Reshaping a nanobody against a DUF1292 protein

The surface we are looking at belongs to a DUF1292 domain-containing protein from Paenibacillaceae. The nanobody covers the end of a helix and parts of several strands, where hydrophobic side chains lie among acidic ones and backbone groups are available for hydrogen bonding. The structures here are all models, so every effect on binding is a computed prediction rather than a measurement.

Here is the target: MKTPSLDDVKPLSILKEVFGEEVLLEDETGASEAQRILAEFEVDGVRYAVLQSHRMKREDETALYHIVTDEQGELQLAEVPDDDEWETILELYDEMTVSFDE

And here is the starting nanobody: QVQLVESGGGVVQPGRSLRLSCAASGSTHSIDQMGWYRQAPGKQRELVASINLIGDYTNYADSVKGRFTISRDNSKNTMYLQMNSLKPEDTAVYYCYAKIFILLLPSARLYGRYWGQGTQVTVSS

In silico complex, binder last:
Amino acid sequence: MKTPSLDDVKPLSILKEVFGEEVLLEDETGASEAQRILAEFEVDGVRYAVLQSHRMKREDETALYHIVTDEQGELQLAEVPDDDEWETILELYDEMTVSFDE
Amino acid sequence: QVQLVESGGGVVQPGRSLRLSCAASGSTHSIDQMGWYRQAPGKQRELVASINLIGDYTNYADSVKGRFTISRDNSKNTMYLQMNSLKPEDTAVYYCYAKIFILLLPSARLYGRYWGQGTQVTVSS
Repeated sequence: MKTPSLDDVKPLSILKEVFGEEVLLEDETGASEAQRILAEFEVDGVRYAVLQSHRMKREDETALYHIVTDEQGELQLAEVPDDDEWETILELYDEMTVSFDE
Repeated sequence: QVQLVESGGGVVQPGRSLRLSCAASGSTHSIDQMGWYRQAPGKQRELVASINLIGDYTNYADSVKGRFTISRDNSKNTMYLQMNSLKPEDTAVYYCYAKIFILLLPSARLYGRYWGQGTQVTVSS
């Protein structure tokens, strides 16, 4: 199975076209926190978004999600439960931040 | 992208009325909340009025209560602001906004706020 590289990445702007550069995340307790949309991209037909709050930025952390649609075509985000996928895609994102400044 | 297009602004005399409209189009999802902010020169942008998806919960700034009425027609994705008894201090650029959500499975939600380009309301004698 091929490990993805920068050549396999297709940039996306699905969330940014709807929301712009920031969104608010409301958690299960009702608390809201701003999240920056750092990147969106597709790799091997799977769509991803990278988000970051101010708190996460201070801790040098990011959150990775799948971008999916329900049966009605409405956008949703889902957690990436597979740790190997999560790590592989975030390493690819790190490479992108050097290459995708433009 | 979600586009918000305001209309209905203009120049009016004190005591008169205006009706602002805001039409939403484009890559829309369930719009949870819509509303109006305004910004006078040198002032902070302030909330004027907001309305939820169903239309049964509204919120107004104290300075406009009793004079302004917000409503929405979900079949047209359009929101309205009826502004009665206008005063010179209502002079501002009025911005339509929409709060749009996406479910973050299993139970969180992402919200975004989207802004129109603004429409000038000038109340002068």

Numbering runs sequentially along each chain, with no antibody scheme. At the outset, the binder's CDR3 loop lies across Val18 and Phe19 of the target's helix and the strands around Leu25 and Leu77. Each mutant is made from, and compared with, the best design so far, which we call the parent.

We begin with I100L+R109H+Y114G, all in CDR3. In the parent, Ile100 rests on the target's Val18 and Phe19, Arg109 holds its Glu26 through a salt bridge and a backbone hydrogen bond, and Tyr114 leans on its Val18. Predicted binding is reduced. The mutant cannot be placed reliably on the target, so we have no new contacts to read. Losing a positive charge or an aromatic ring could matter, but the effects are entangled.

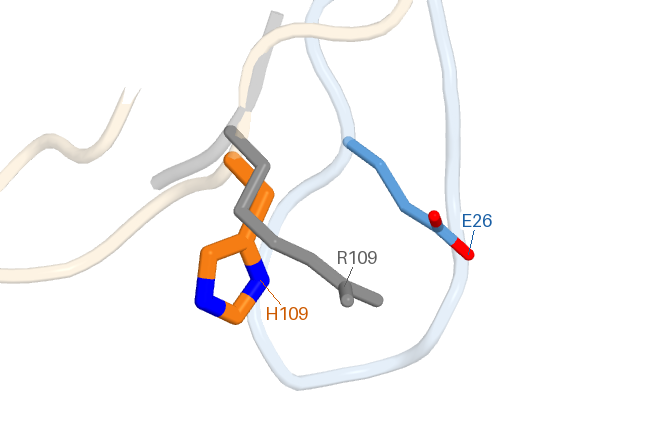
R109H beside the target's Glu26, with the old side chain in gray, the new one in orange and the target in blue. Only one of the repeated predictions is pictured each time, with dashes for its possible hydrogen bonds; the discussion ignores those that don't recur across predictions.

Next comes Y111R. The binder's Tyr111 lies against the target's Leu24 and Glu26, hydrogen bonding to the backbone of the first and also to the second. This change is expected to hurt, and the binding geometry becomes uncertain. Arginine might seem a natural partner for glutamate, but its charge probably cannot replace the fit of a flat ring.

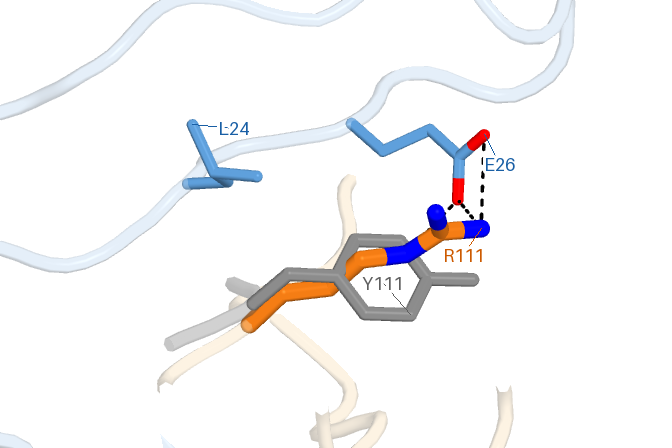
Y111R with the target's Leu24 and Glu26.

Now take Y114E, which replaces the binder tyrosine that touches the target's Val18. The result is a predicted loss, with no dependable model of the complex. Glutamate offers valine little hydrophobic surface, and its charge may be unwelcome on an acidic target.

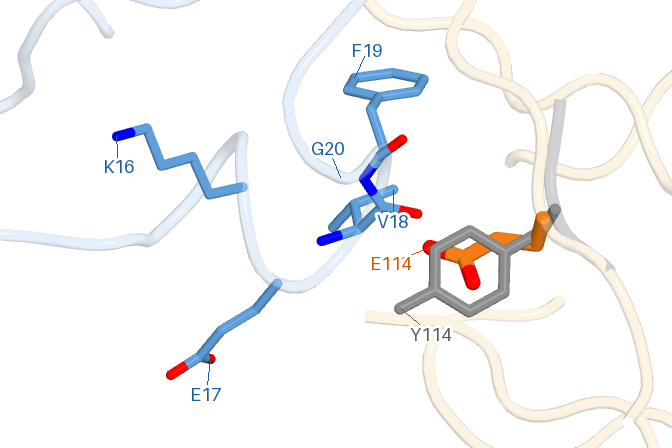
Y114E laid onto the parent's pose, near target residues Lys16 through Gly20.

L105I swaps one isomer for another. The binder's Leu105 touches the target's Ala78 and shares a backbone hydrogen bond with its Leu77. Predicted binding is greatly improved, and this mutant becomes the parent. The nanobody shifts, and Ile105 trades those contacts for one with the target's Glu79. Binder Lys99 gains a salt bridge to Glu26, while binder Gln1 and Phe101 hydrogen bond through their backbones to Glu74 and Gln76, respectively. The target's Leu77 now pairs with binder Ile102 instead of Leu103. Isoleucine branches next to the backbone and favors extended conformations, so the benefit may come from resettling the whole loop.

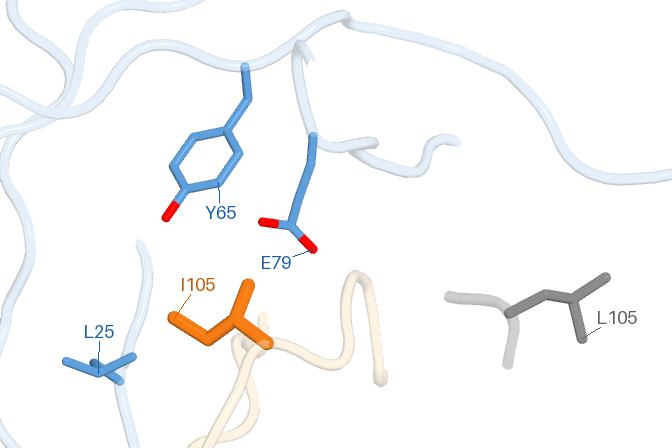
L105I with the target's Leu25, Tyr65 and Glu79, the old binder laid onto the new pose.

S30F+K99R+I102V brings in CDR1, where Ser30 only grazes the target's Glu74. In CDR3, Lys99 has its salt bridge, and Ile102 contacts the target's Phe19, Val23 and Leu77. We get a large predicted gain and carry all three changes forward. The pose moves again: Phe30 covers the target's Val18 and Leu75, Val102 sits against Phe19, Leu75 and Gln76, and Arg99 has no lasting partner. Binder Gln1 leaves Glu74 for the backbone of Glu17 and Val18, and binder Leu103 and Ile105 pair with Leu77. Added hydrophobic burial is a plausible reason, though this mutant cannot assign the credit.

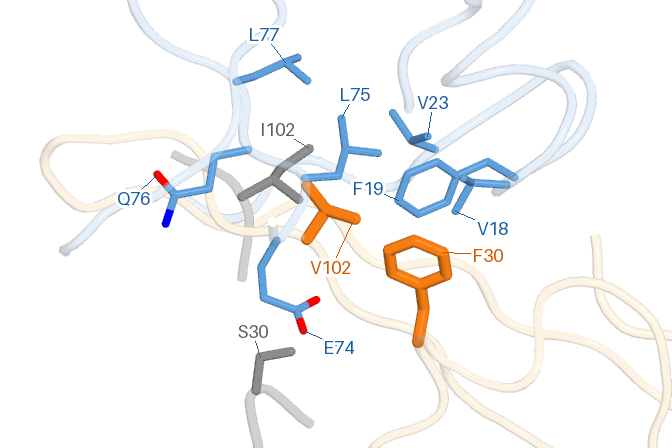
I102V and S30F among the target's Val18, Phe19, Val23 and Glu74 through Leu77.

Consider L103I+L104F+S107G. The binder's Leu103 touches Gln76 and bonds to the backbone of Leu77, its Leu104 nestles against Tyr65 and Leu77, and its Ser107 hydrogen bonds to Glu28. The combination is predicted to be severely damaging, and no trustworthy pose emerges. Altered branching, an oversized ring or a looser loop lacking its hydroxyl could each be responsible.

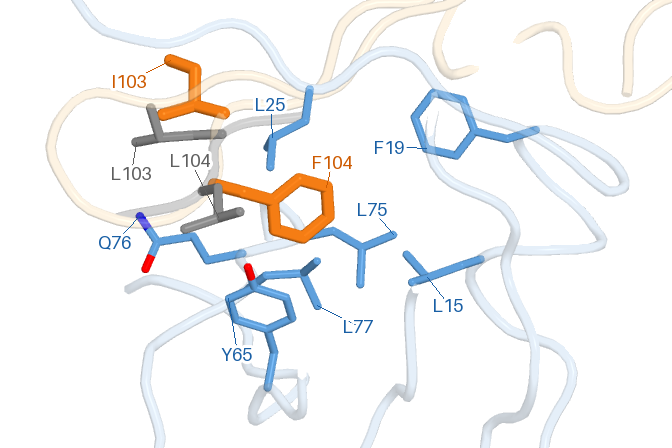
L104F and L103I with nearby target residues, including Tyr65, Gln76 and Leu77.

R109D reverses a charge where the binder's Arg109 pairs, backbone to backbone, with the target's Glu26. Predicted binding is sharply reduced, and the contacts can no longer be assigned. Aspartate could in principle make the same backbone bond, so repulsion from the target's acidic run of Glu26, Asp27 and Glu28 is the likelier cause.

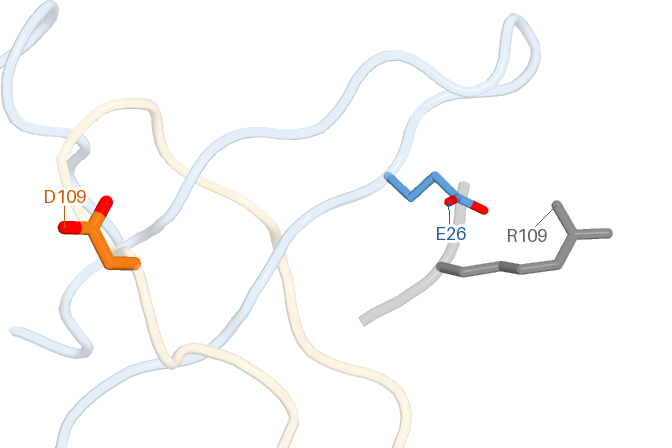
R109D laid onto the parent's pose beside the target's Glu26.

With L103Y, an aromatic ring replaces the binder leucine that lies on the target's Gln76. This is expected to hurt. The backbone bond to Leu77 survives, and binder Leu110 picks up Val23, but the Gln76 contact disappears. Perhaps the long, rigid tyrosine cannot settle where leucine does.

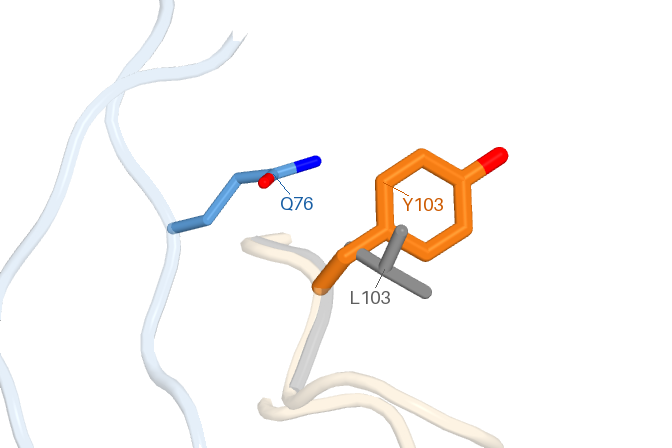
L103Y next to the target's Gln76.

Back in CDR1, F30V shrinks the side chain that spans the target's Val18 and Leu75. The predicted loss is large, leaving the nanobody without a clear placement. Valine is still hydrophobic, but is probably too short to bridge helix and strand.

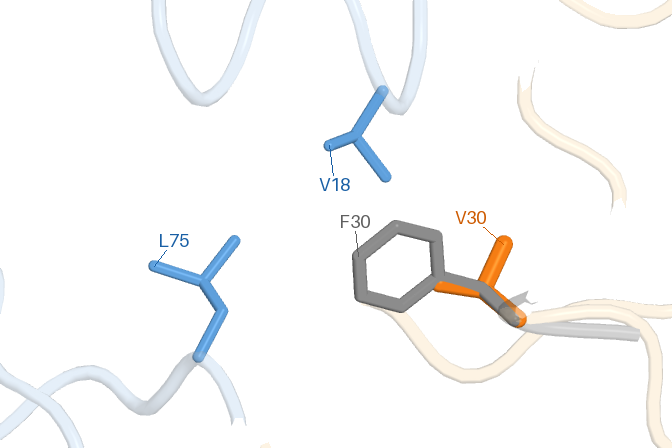
F30V laid onto the parent's pose, with the target's Val18 and Leu75.

S27L+L103I+I105V involves both loops. Ser27, in CDR1, touches the target's Val18 and hydrogen bonds to its backbone. Binder Leu103 and Ile105 both bond to Leu77, while touching Gln76 and Ala78, respectively. Predicted binding is greatly reduced, and there is no reliable complex to inspect. Leucine cannot supply serine's hydroxyl, which may matter, but the two CDR3 changes remain suspects too.

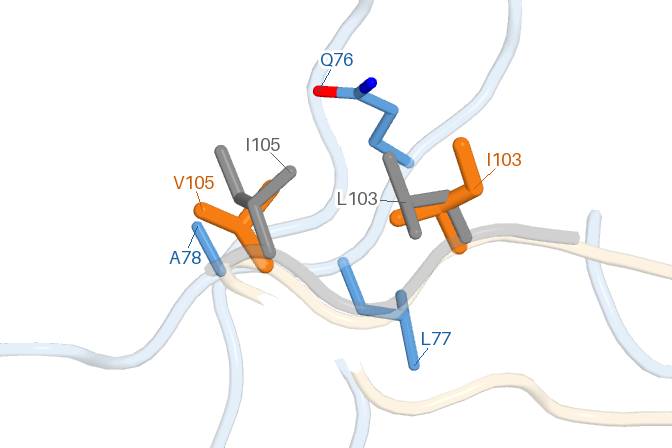
I105V and L103I along the target's Gln76, Leu77 and Ala78.

In S27G+G112F+Y114F, the same serine changes along with binder Gly112, which just brushes the target's Phe19, and Tyr114, which rests on Phe19 and hydrogen bonds to its backbone. This mutant is expected to hurt badly. Its pose is unresolved, but it removes two hydrogen-bonding hydroxyls and adds bulk, any of which could be costly.

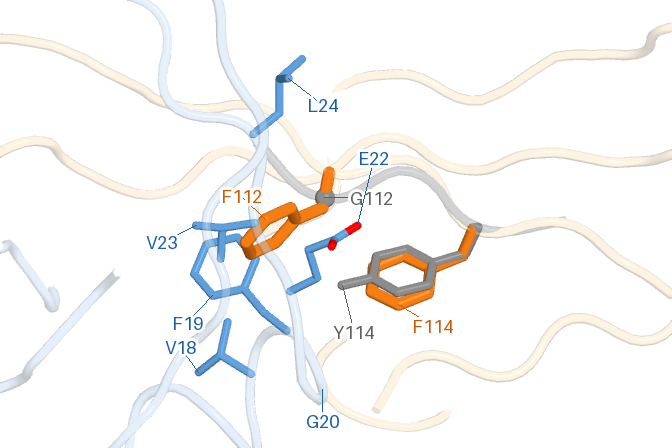
G112F and Y114F laid onto the parent's pose, near target residues including Val18, Phe19 and Val23.

G112F alone tests that glycine beside the target's Phe19. It is predicted to be highly damaging, again without a settled pose. There may be no room for a ring, or the loop may need a backbone shape that glycine allows. Since this change suffices for a large loss, the previous mutant tells us little about its other two.

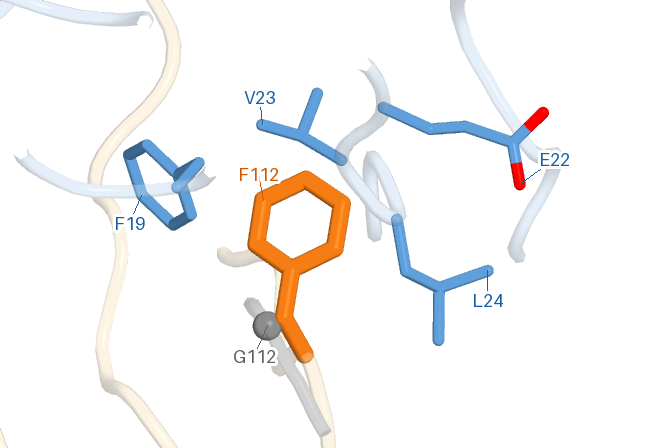
G112F laid onto the parent's pose, with the target's Phe19, Glu22, Val23 and Leu24.

F30M offers the target's Val18 and Leu75 a long, flexible side chain in place of the ring they contact. Here we see a steep predicted loss, and the model gives no firm placement. Taken with the valine result, this suggests that hydrophobicity and reach are insufficient, and that phenylalanine's broad, rigid face matters.

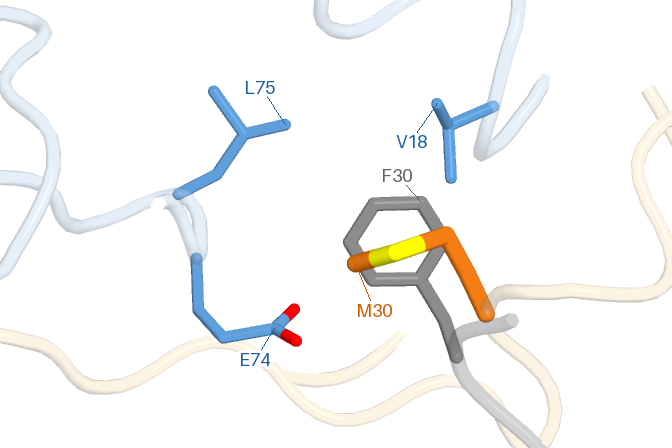
F30M with the target's Val18, Glu74 and Leu75.

A108Y enlarges a CDR3 alanine that makes only glancing contact with the target's Leu25, Glu26 and Asp27. Predicted binding is essentially unchanged, so we keep the parent. Tyr108 lies against Leu25 and Asp27, and binder Ile105 and Pro106 reach Glu79. These added contacts bring no clear advantage.

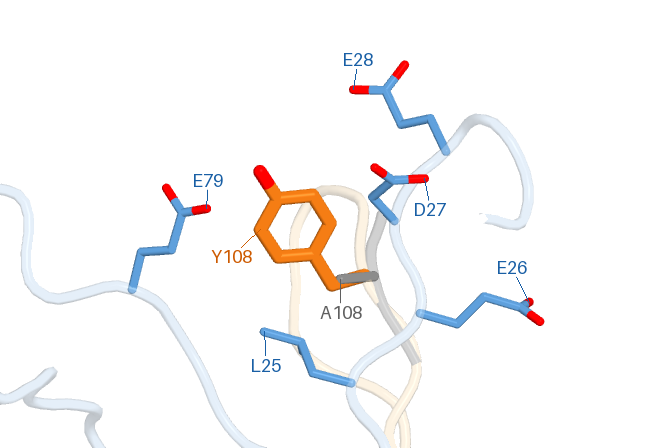
A108Y beside the target's Leu25 through Glu28, and Glu79.

A108V puts a smaller, branched group at that same lightly engaged position. It is predicted to be very damaging, with no credible pose to explain why. Size alone cannot be the problem, given tyrosine. Branching right beside the backbone may distort this part of the loop.

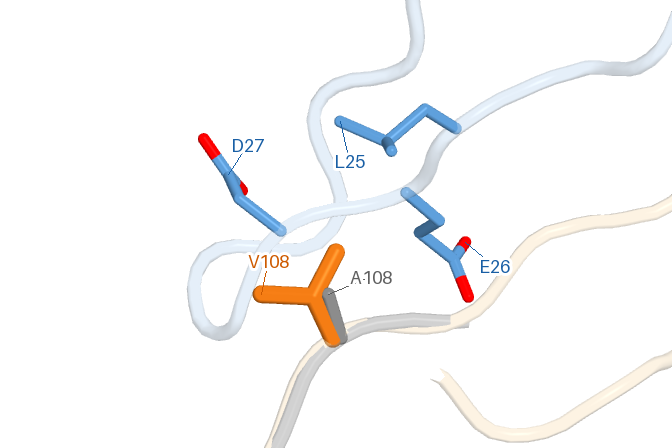
A108V beside the target's Leu25, Glu26 and Asp27.

V102I+I105Y+A108Y changes that alanine together with binder Val102, which touches Phe19, Leu75 and Gln76, and binder Ile105, which engages Leu77 and Ala78. The set is predicted to be tolerated, with no real gain, and the parent stays. Ile102 keeps Phe19 and Leu75 but loses Gln76, Tyr105 preserves the old contacts, and Tyr108 meets the target's Leu25, Asp27 and Glu28. These positions seem to have some latitude, although opposing effects could cancel.

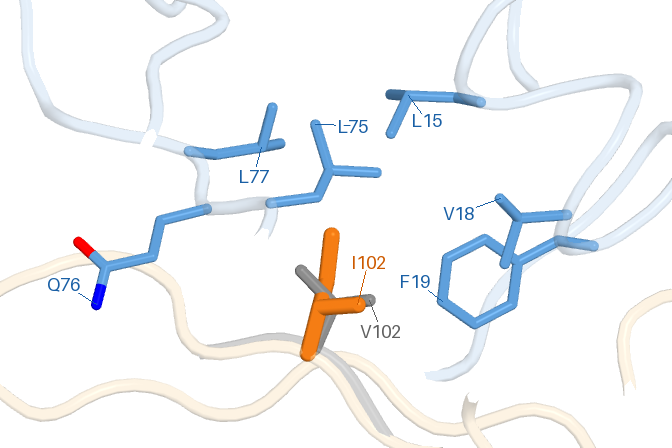
V102I among target residues including Phe19, Leu75 and Gln76.

L103P puts proline where the binder's leucine touches Gln76 and bonds to the backbone of Leu77. This is predicted to be advantageous, and the mutant becomes the parent. Both contacts persist, since proline, though lacking an amide hydrogen, can still accept a bond through its carbonyl. Binder Ile105 adds a backbone bond to the target's Glu79, and Pro106 settles against that residue. Proline may hold the loop in a shape that suits the strand.

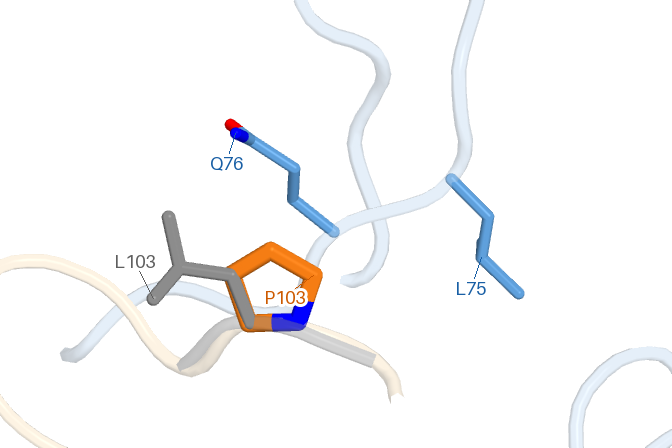
L103P with the target's Leu75 and Gln76.

S27I replaces the CDR1 serine that touches the target's Val18 and bonds to its backbone. Predicted binding is strongly reduced. Ile27 still touches Val18, but the hydrogen bond is gone, as is the one from binder Gln1 to Val18. Extra contacts by binder Arg109 and Leu110 do not compensate, which suggests that a small polar residue helps secure the helix end.

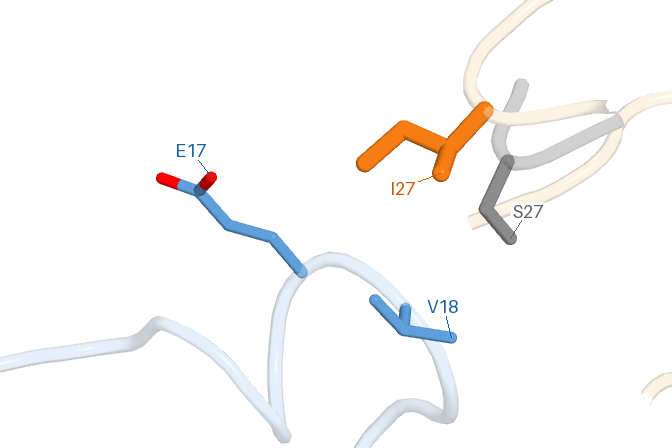
S27I beside the target's Glu17 and Val18.

The best design overall is therefore S30F+K99R+I102V+L103P+L105I, with a confidently modeled interface and predicted binding greatly improved over the start.

Its sequence is: QVQLVESGGGVVQPGRSLRLSCAASGSTHFIDQMGWYRQAPGKQRELVASINLIGDYTNYADSVKGRFTISRDNSKNTMYLQMNSLKPEDTAVYYCYARIFVPLIPSARLYGRYWGQGTQVTVSS

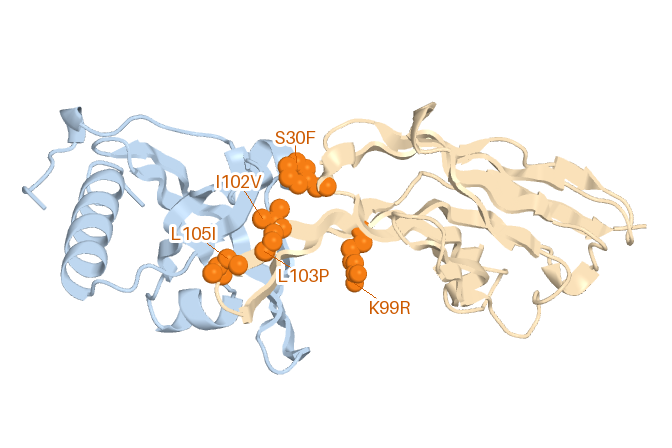
The final complex, with the target in pale blue, the binder in pale orange and side chains that differ from the start as orange spheres.

So what does this target want? The predictions favor hydrophobic cover over its Val18, Phe19, Leu25, Leu75 and Leu77, supplied by binder Phe30, Ile100, Val102, Leu104 and Leu110. The evidence is most direct for an aromatic ring at 30, while the aliphatic residues are never changed alone. They also favor backbone pairing, from binder Pro103 and Ile105 to the stretch from Leu77 to Glu79, and from binder Arg109 and Tyr111 to Glu26 and Leu24. Proline is preferred at 103, and isoleucine over leucine at 105. Around this core, the favored binder keeps a small hydrogen-bonding serine at 27, a positive arginine at 109, tyrosines at 111 and 114, and glycine at 112.

The same predictions argue against acidic side chains at binder positions 109 and 114, valine or methionine at 30, isoleucine at 27, tyrosine at 103, valine at 108, arginine at 111 and a bulky ring at 112. On this surface, they appear to reward loop shape and well-placed hydrogen bonds more than additional contact alone.